# Substitutions in a minibinder against a Sinorhizobium oxidoreductase-like protein

The target is a Gfo/Idh/MocA-like oxidoreductase N-terminal domain-containing protein from Sinorhizobium.

Target sequence, which may be one domain of the protein: MTMTKAKIGIVGTGFIATILAPQIQSSKKARLDAVSSRTLAKAESFVANYPGAIAVEGADQLIARDDVDAVYIATPTSAKEDVASRALTAGKHVLIEKPLHSAASFKRLSALARQKASC

Starting minibinder, 84 residues: SEPYVFLDISDPDSPEKRYLLAVSSGPEYTVIVRPDGPDHVEVALYDEKGRKRASRRVPASVLNGLPVAAFLEAKGLVEELEAQ

All structures and binding outcomes described here come from computation, and none has been measured.

## Round 1: Glu2→Asp

Q: Binder loop residue Glu2 lies against the target's Ala117 and makes a backbone hydrogen bond to the target's His93. What does shortening it to Asp do?

A: The prediction hardly moves, and the starting design remains the incumbent, the best so far. Asp2 keeps the Ala117 contact but loses the hydrogen bond, which suggests that this bond contributes little.

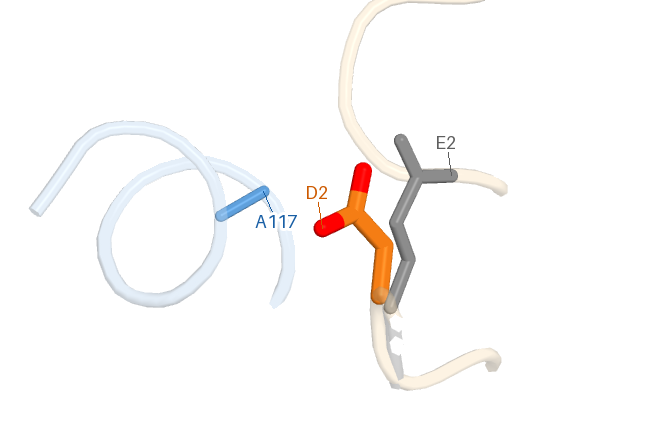
Binder Glu2→Asp beside target Ala117, with the old side chain gray, the new one orange and the target blue. The close-ups each come from a single predicted structure, whose polar contacts are dashed; the description keeps to bonds found in a majority of the models.

## Round 2: Lys75→Asn

Q: Lys75, in the binder's first helix, rests against the target's His93. How does Asn fare in its place?

A: The variant is a poorer predicted binder and is dropped. Asn75 cannot be placed with confidence, so its contacts are unknown. It may be too short to cover the histidine ring as lysine's long hydrocarbon stem can.

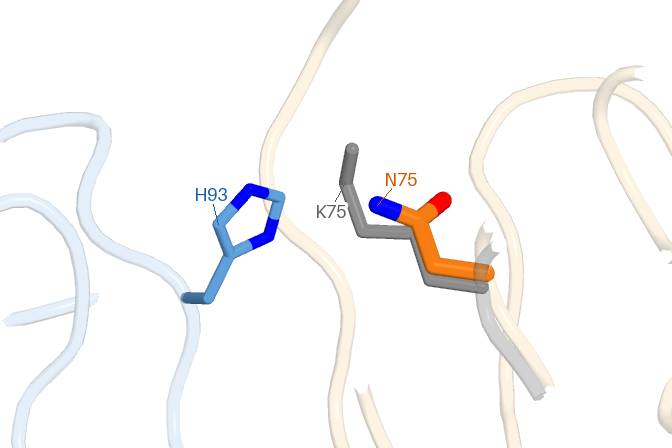
Binder Lys75→Asn with target His93.

## Round 3: Val5→Leu

Q: Val5, on the binder's first strand, sits among the target's Leu88, Phe106 and Leu109. What happens with the larger Leu?

A: The two designs come out about level, so Val stays. Leu5 still touches Phe106 and Leu109, and trades Leu88 for the target's Val94 and Ile96. This hydrophobic patch seems to accept either aliphatic side chain.

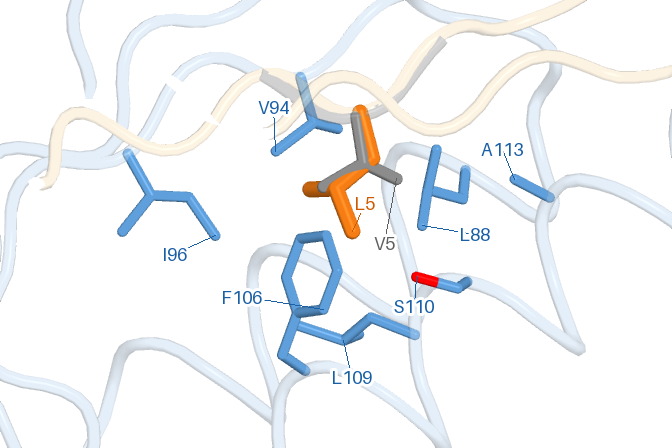
Binder Val5→Leu among target Leu88, Val94, Ile96, Phe106 and Leu109.

## Round 4: Leu7→Thr

Q: On the same binder strand, Leu7 contacts the target's Ile96, Glu97, Leu100 and Phe106. What follows from a smaller, more polar Thr?

A: The calculation has no clear preference, and the incumbent stands. Thr7 gives up that packing and hydrogen-bonds to the Ile96 backbone. Binder Asp8 and Ser10 lose their hydrogen bonds to target Lys98, Asp8 leaves Glu97, and binder Val68 gains contact with target Ala30. The gains may roughly offset the losses.

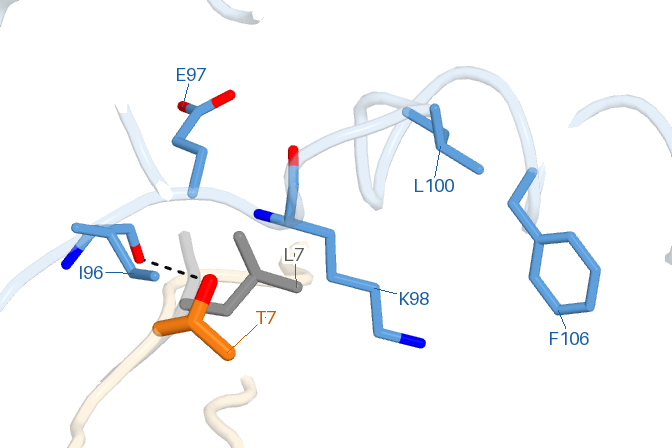
Binder Leu7→Thr with target Ile96, Glu97, Lys98, Leu100 and Phe106.

## Round 5: Glu73→Leu

Q: Glu73, in the binder's first helix, lies against the target's Lys29 and forms a salt bridge with it. What is the effect of an uncharged Leu?

A: Predicted binding is about the same, and Glu is retained. Leu73 has no lasting contact with the target. The salt bridge is probably worth little, as is common when water competes for both charges.

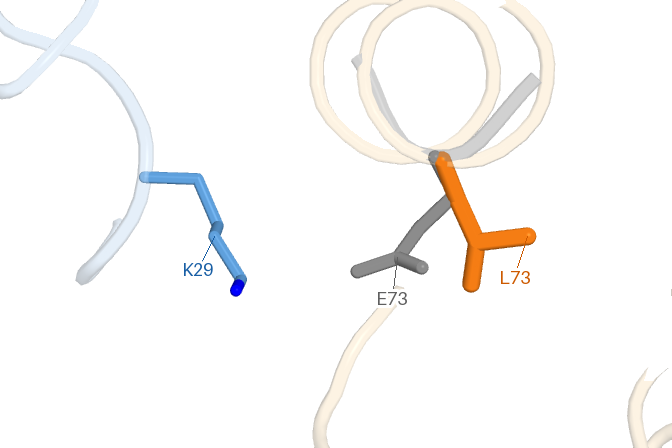
Binder Glu73→Leu beside target Lys29.

## Round 6: Phe71→His

Q: Phe71, in the same binder helix, presses on the target's His93 and Leu95. How does a histidine ring compare?

A: It is disfavored by the calculation, and Phe stays. The model gives no reliable position for His71. A plausible reason for the loss is that a smaller, polar ring is a poorer partner for the nonpolar Leu95.

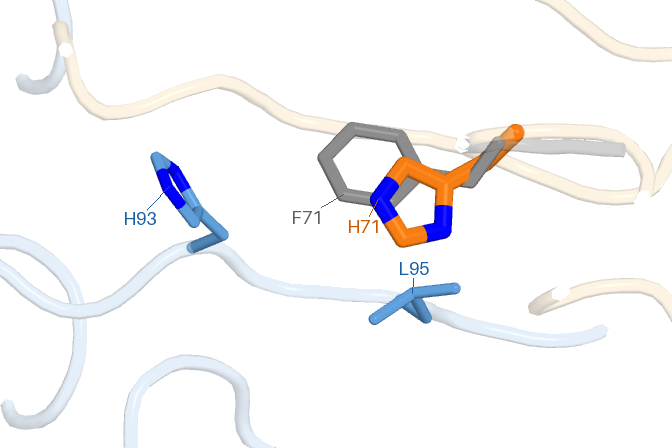
Binder Phe71→His with target His93 and Leu95.

## Round 7: Val62→Glu

Q: Binder loop residue Val62 touches the target's Lys29. What comes of putting a negatively charged Glu here?

A: This design is a better predicted binder and becomes the incumbent. Glu62 makes no persistent target contact in this model, so direct contacts do not explain the gain. An acid may simply suit the positive charge around the target's Lys28 and Lys29.

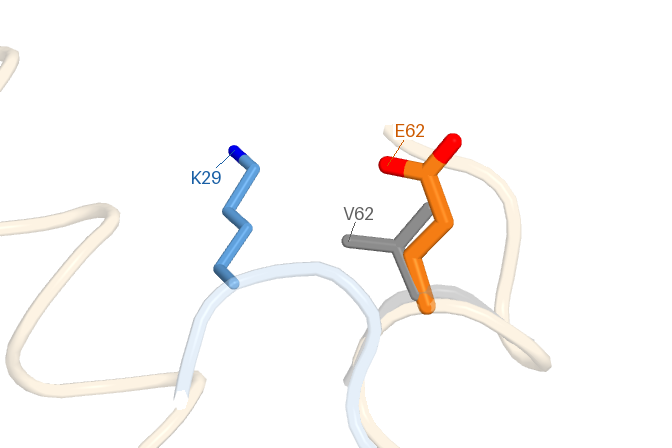
Binder Val62→Glu near target Lys29.

## Round 8: Ser10→Trp

Q: Ser10, in the loop after the binder's first strand, makes a backbone hydrogen bond to the target's Lys98. How does the design respond to Trp?

A: It becomes a far poorer predicted binder, and the substitution is discarded. Where Trp10 would sit is uncertain. Its bulky indole may not fit where serine does, and could disturb the adjoining strand.

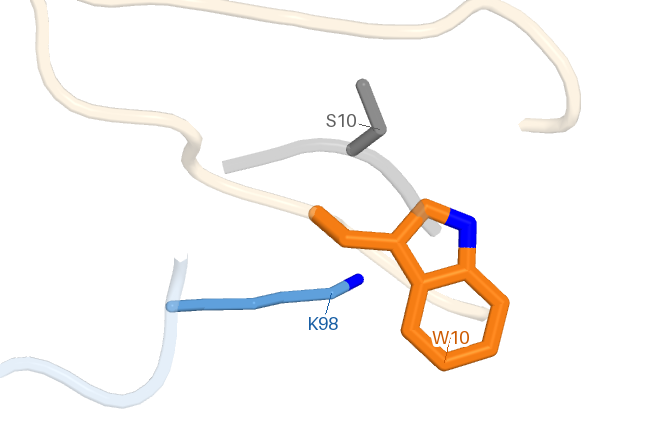
Binder Ser10→Trp beside target Lys98.

## Round 9: Asp8→Gln

Q: Asp8, on the binder's first strand, forms backbone hydrogen bonds with the target's Ile96 and Lys98, and touches the target's similarly charged Glu97. What does a neutral Gln do?

A: The calculation disfavors it, so Asp remains. Gln8 keeps those contacts without the like-charge pairing, but binder Ser10 loses its hydrogen bond to Lys98. The short Asp may help shape the following loop, and that could outweigh any repulsion.

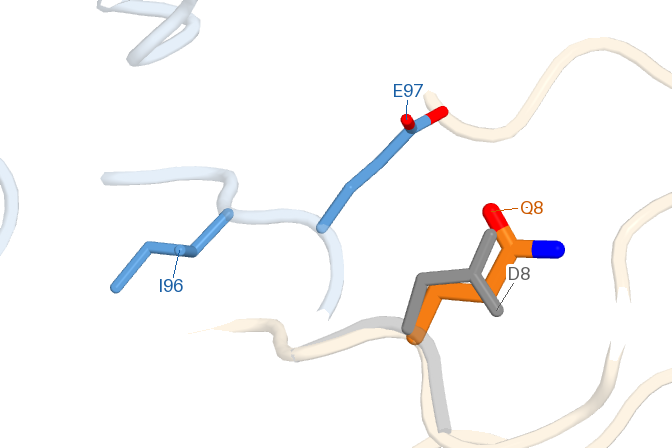
Binder Asp8→Gln with target Ile96 and Glu97.

## Round 10: Glu2→Leu

Q: In the incumbent, binder Glu2 touches only the target's Ala117. What if this loop residue becomes a hydrophobic Leu?

A: The result is about even, and the incumbent is unchanged. Leu2 reaches the target's Lys116 as well as Ala117, but extra packing so near the end of the binder chain appears to count for little.

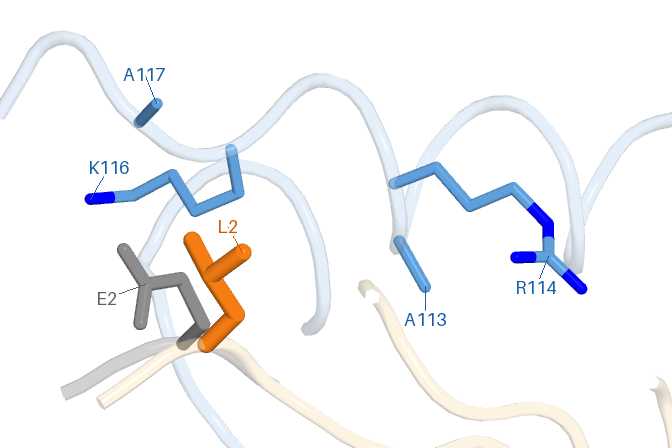
Binder Glu2→Leu near target Ala113, Arg114, Lys116 and Ala117.

## Round 11: Gly65→Ile

Q: Gly65, in the loop leading into the binder's first helix, only grazes the target's Gln23. What happens when it becomes Ile?

A: A poorer predicted binder results, and Gly is kept. Ile65 does lie against the target's Gln23, Ile24 and Ser27, so more contact is no guarantee of improvement. Glycine allows backbone shapes that a β-branched residue resists, and this loop may need one.

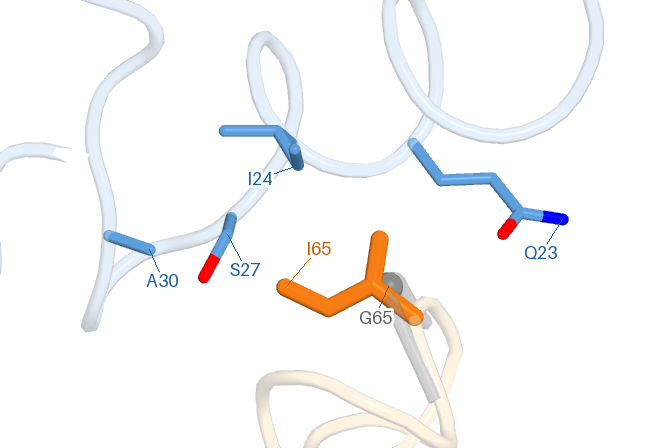
Binder Gly65→Ile with target Gln23, Ile24, Ser27 and Ala30.

## Round 12: Pro3→Ile

Q: Pro3, just before the binder's first strand, contacts the target's Leu88, Gly91 and Lys116. How does Ile fare here?

A: Ile is favored by the calculation and joins Glu62 in the incumbent. It keeps Gly91 and Lys116 and exchanges Leu88 for the target's Ala113. Meanwhile binder Glu2 leaves target Ala117, and binder Leu7 and Asp8 leave target Glu97. A larger nonpolar side chain may fit the target helix better, or removing proline's ring may ease the backbone into the strand.

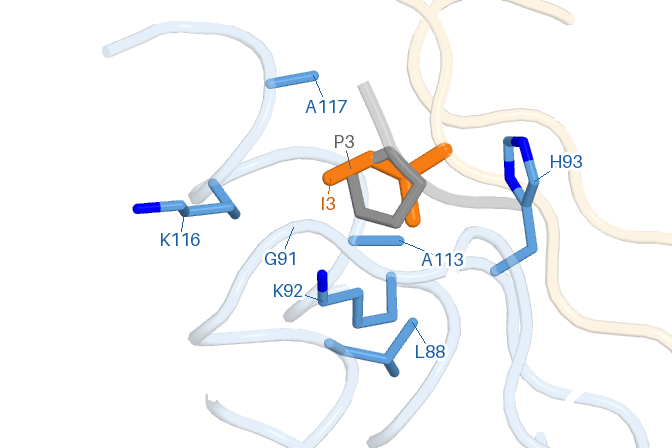
Binder Pro3→Ile among target Leu88, Gly91, Ala113 and Lys116.

## Round 13: Ile3→Met

Q: Binder Ile3 now rests on the target's Gly91, Ala113 and Lys116. Does the longer, unbranched Met change anything?

A: Very little changes in predicted binding, so Ile carries on. Met3 holds the same partners and adds the target's Leu88. The position seems to suit a sizeable nonpolar side chain without demanding one shape.

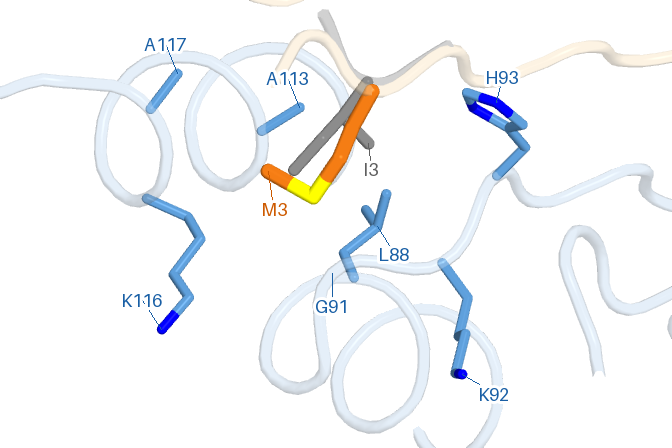
Binder Ile3→Met among target Leu88, Gly91, Ala113 and Lys116.

## Round 14: Glu2→Leu beside Ile3

Q: With Ile3 next to it, binder Glu2 merely brushes the target's His93. What does Leu do in this setting?

A: It is neither favored nor disfavored, and Glu stays. Leu2 also just skims His93, while binder Ile3 loses its contact with target Ala113. A hydrophobic side chain apparently finds little to bury itself against.

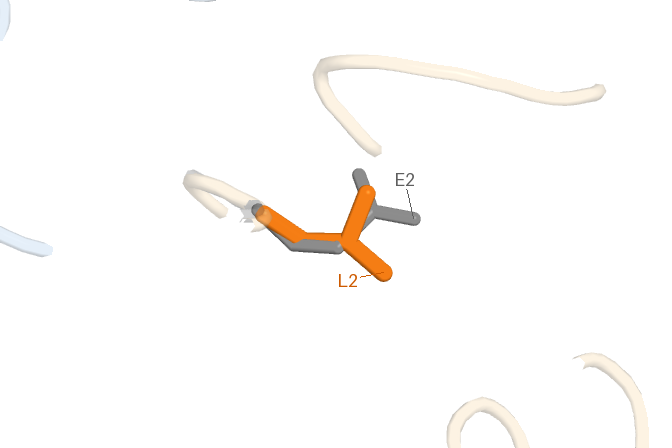
Binder Glu2→Leu, with no target residue near enough to be drawn.

## Round 15: Leu66→Ser

Q: Leu66, the loop residue just before the binder's first helix, leans on the target's Gln23. What is the effect of a small, polar Ser?

A: The variant is a better predicted binder and takes over as incumbent. Ser66 still touches Gln23, and binder Leu72 gains contact with target Ala30. Serine often stabilizes the start of a helix, and here it may help the helix settle against the target.

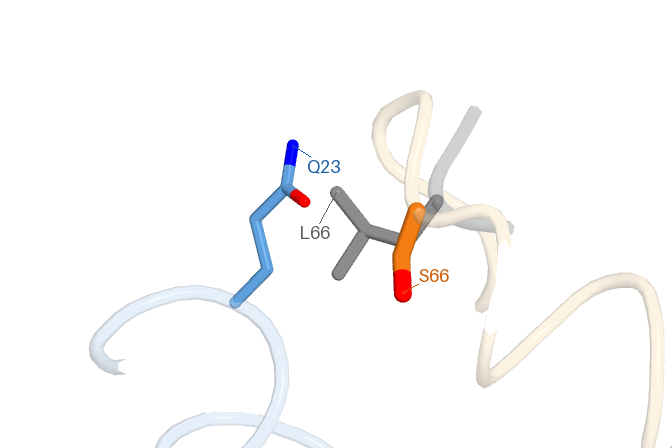
Binder Leu66→Ser beside target Gln23.

## Round 16: Phe71→Glu

Q: Binder Phe71 still lies against the target's His93 and Leu95. What follows when this helix position becomes Glu?

A: The calculation strongly disfavors the change, and the incumbent holds. Glu71 touches Leu95 but not His93, and binder Leu72 loses target Ala30. Placing a charge against a hydrophobic surface is probably costly. Together with the His result, this points to a need for a large nonpolar side chain.

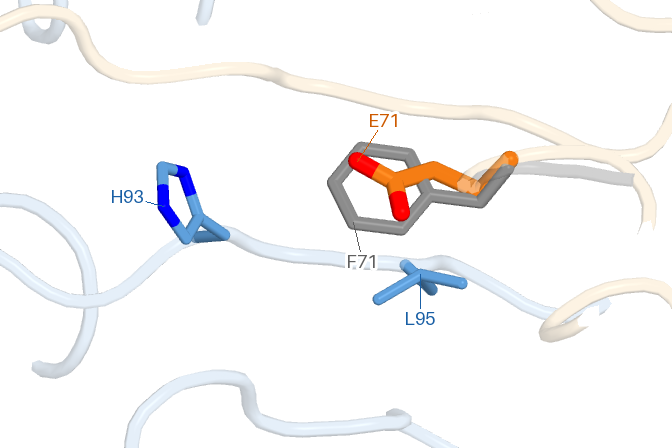
Binder Phe71→Glu with target His93 and Leu95.

## Round 17: Ser24→Gln

Q: In the incumbent, binder loop residue Ser24 sits against Ala113 on a target helix. How does the longer Gln compare?

A: It makes a far poorer predicted binder, so Ser is kept. Gln24 contacts the target's Ala117 instead, and binder Ile3 loses both Ala113 and Lys116 of the target. Positions 3 and 24 share this stretch of helix, so added bulk at 24 may push Ile3 away.

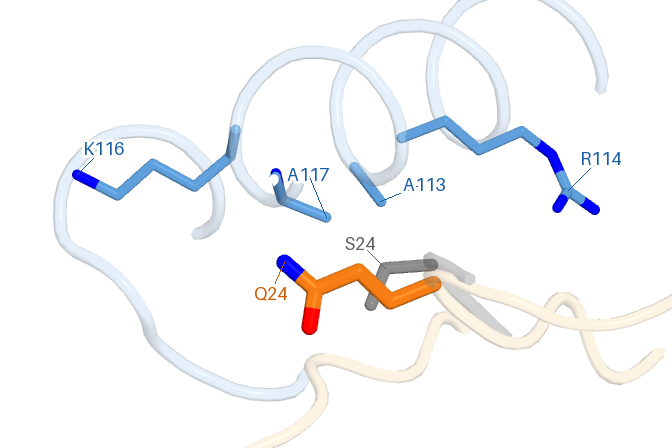
Binder Ser24→Gln with target Ala113, Arg114, Lys116 and Ala117.

## Round 18: Leu20→Lys

Q: Leu20, on the binder's second strand, touches the target's Phe106. What happens with a positively charged Lys?

A: The prediction stays roughly where it was, and Leu remains. Lys20 also meets Phe106, probably using its hydrocarbon stem while the charged tip stays in water.

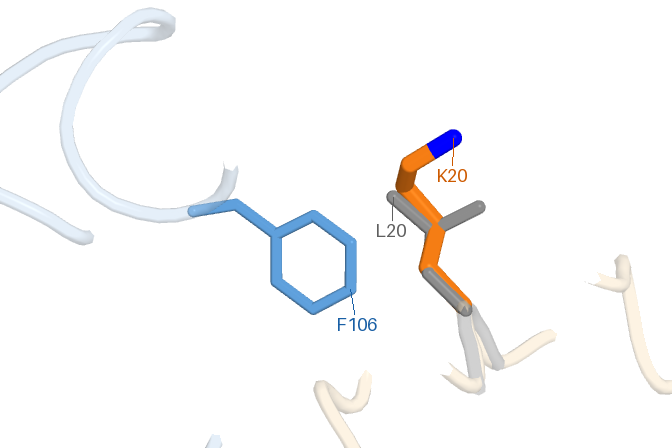
Binder Leu20→Lys beside target Phe106.

## Round 19: Glu2→Asn

Q: Binder Glu2 still makes only glancing contact with the target's His93. What does a shorter, neutral Asn do in this loop?

A: The calculation favors it, and it enters the incumbent. Asn2 is just as loosely associated with His93, so the contacts offer no explanation. Neither shortening nor loss of charge is an obvious cause alone, since Asp and Leu make little difference in earlier incumbents.

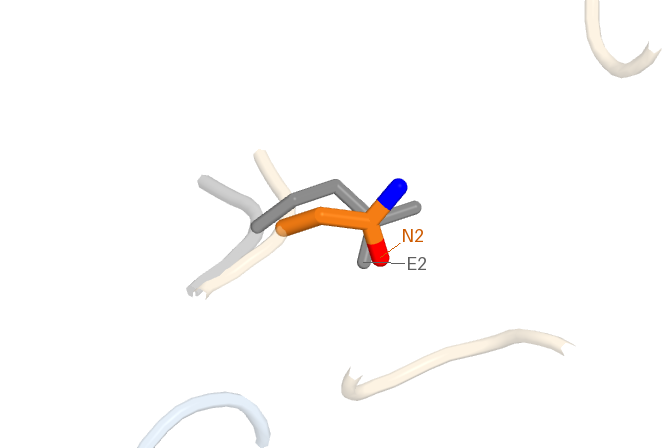
Binder Glu2→Asn, with no target residue close enough to appear.

## The final design

The best design overall carries Glu2→Asn, Pro3→Ile, Val62→Glu and Leu66→Ser. It is a far better predicted binder than the start, and its interface is modelled with confidence. In this model, binder Glu62 forms a salt bridge with target Lys28, consistent with the charge effect proposed in round 7.

Final sequence: SNIYVFLDISDPDSPEKRYLLAVSSGPEYTVIVRPDGPDHVEVALYDEKGRKRASRRVPASELNGSPVAAFLEAKGLVEELEAQ

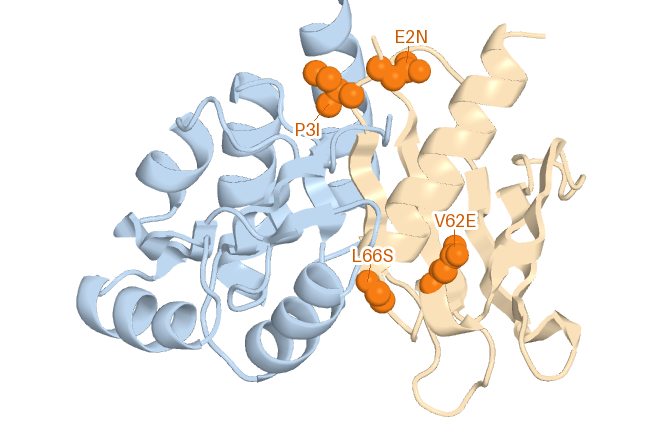
The whole final complex, with the target pale blue, the binder pale orange and the side chains that differ from the start as orange spheres.

## What this target wants from a binder

The predictions favor a binder strand that pairs with the target's strand at Val94 and Ile96, here through the backbones of Tyr4, Phe6 and Asp8. Alongside it, binder Val5, Leu7, Leu20 and Ala22 cover the hydrophobic patch around target Phe106. This region is fairly tolerant, accepting Leu at 5, Thr at 7 or Lys at 20. At binder position 3, a sizeable nonpolar residue such as Ile or Met is preferred against target Ala113 and Lys116.

A binder helix supplies the other main surface, with Pro67, Val68 and Leu72 on largely nonpolar target residues. The calculation favors Phe at binder position 71 over polar or charged replacements against target His93 and Leu95, and the long Lys over Asn at 75. In the binder's loops it prefers Ser at 66, Glu at 62 near the target's lysines and, for unclear reasons, Asn at 2.

The predictions argue against bulky replacements for binder Ser10, Ser24 and Gly65, and against exchanging Asp8 for Gln merely to remove a like-charge pair. They favor keeping those residues small, even where a larger side chain would touch more of the target.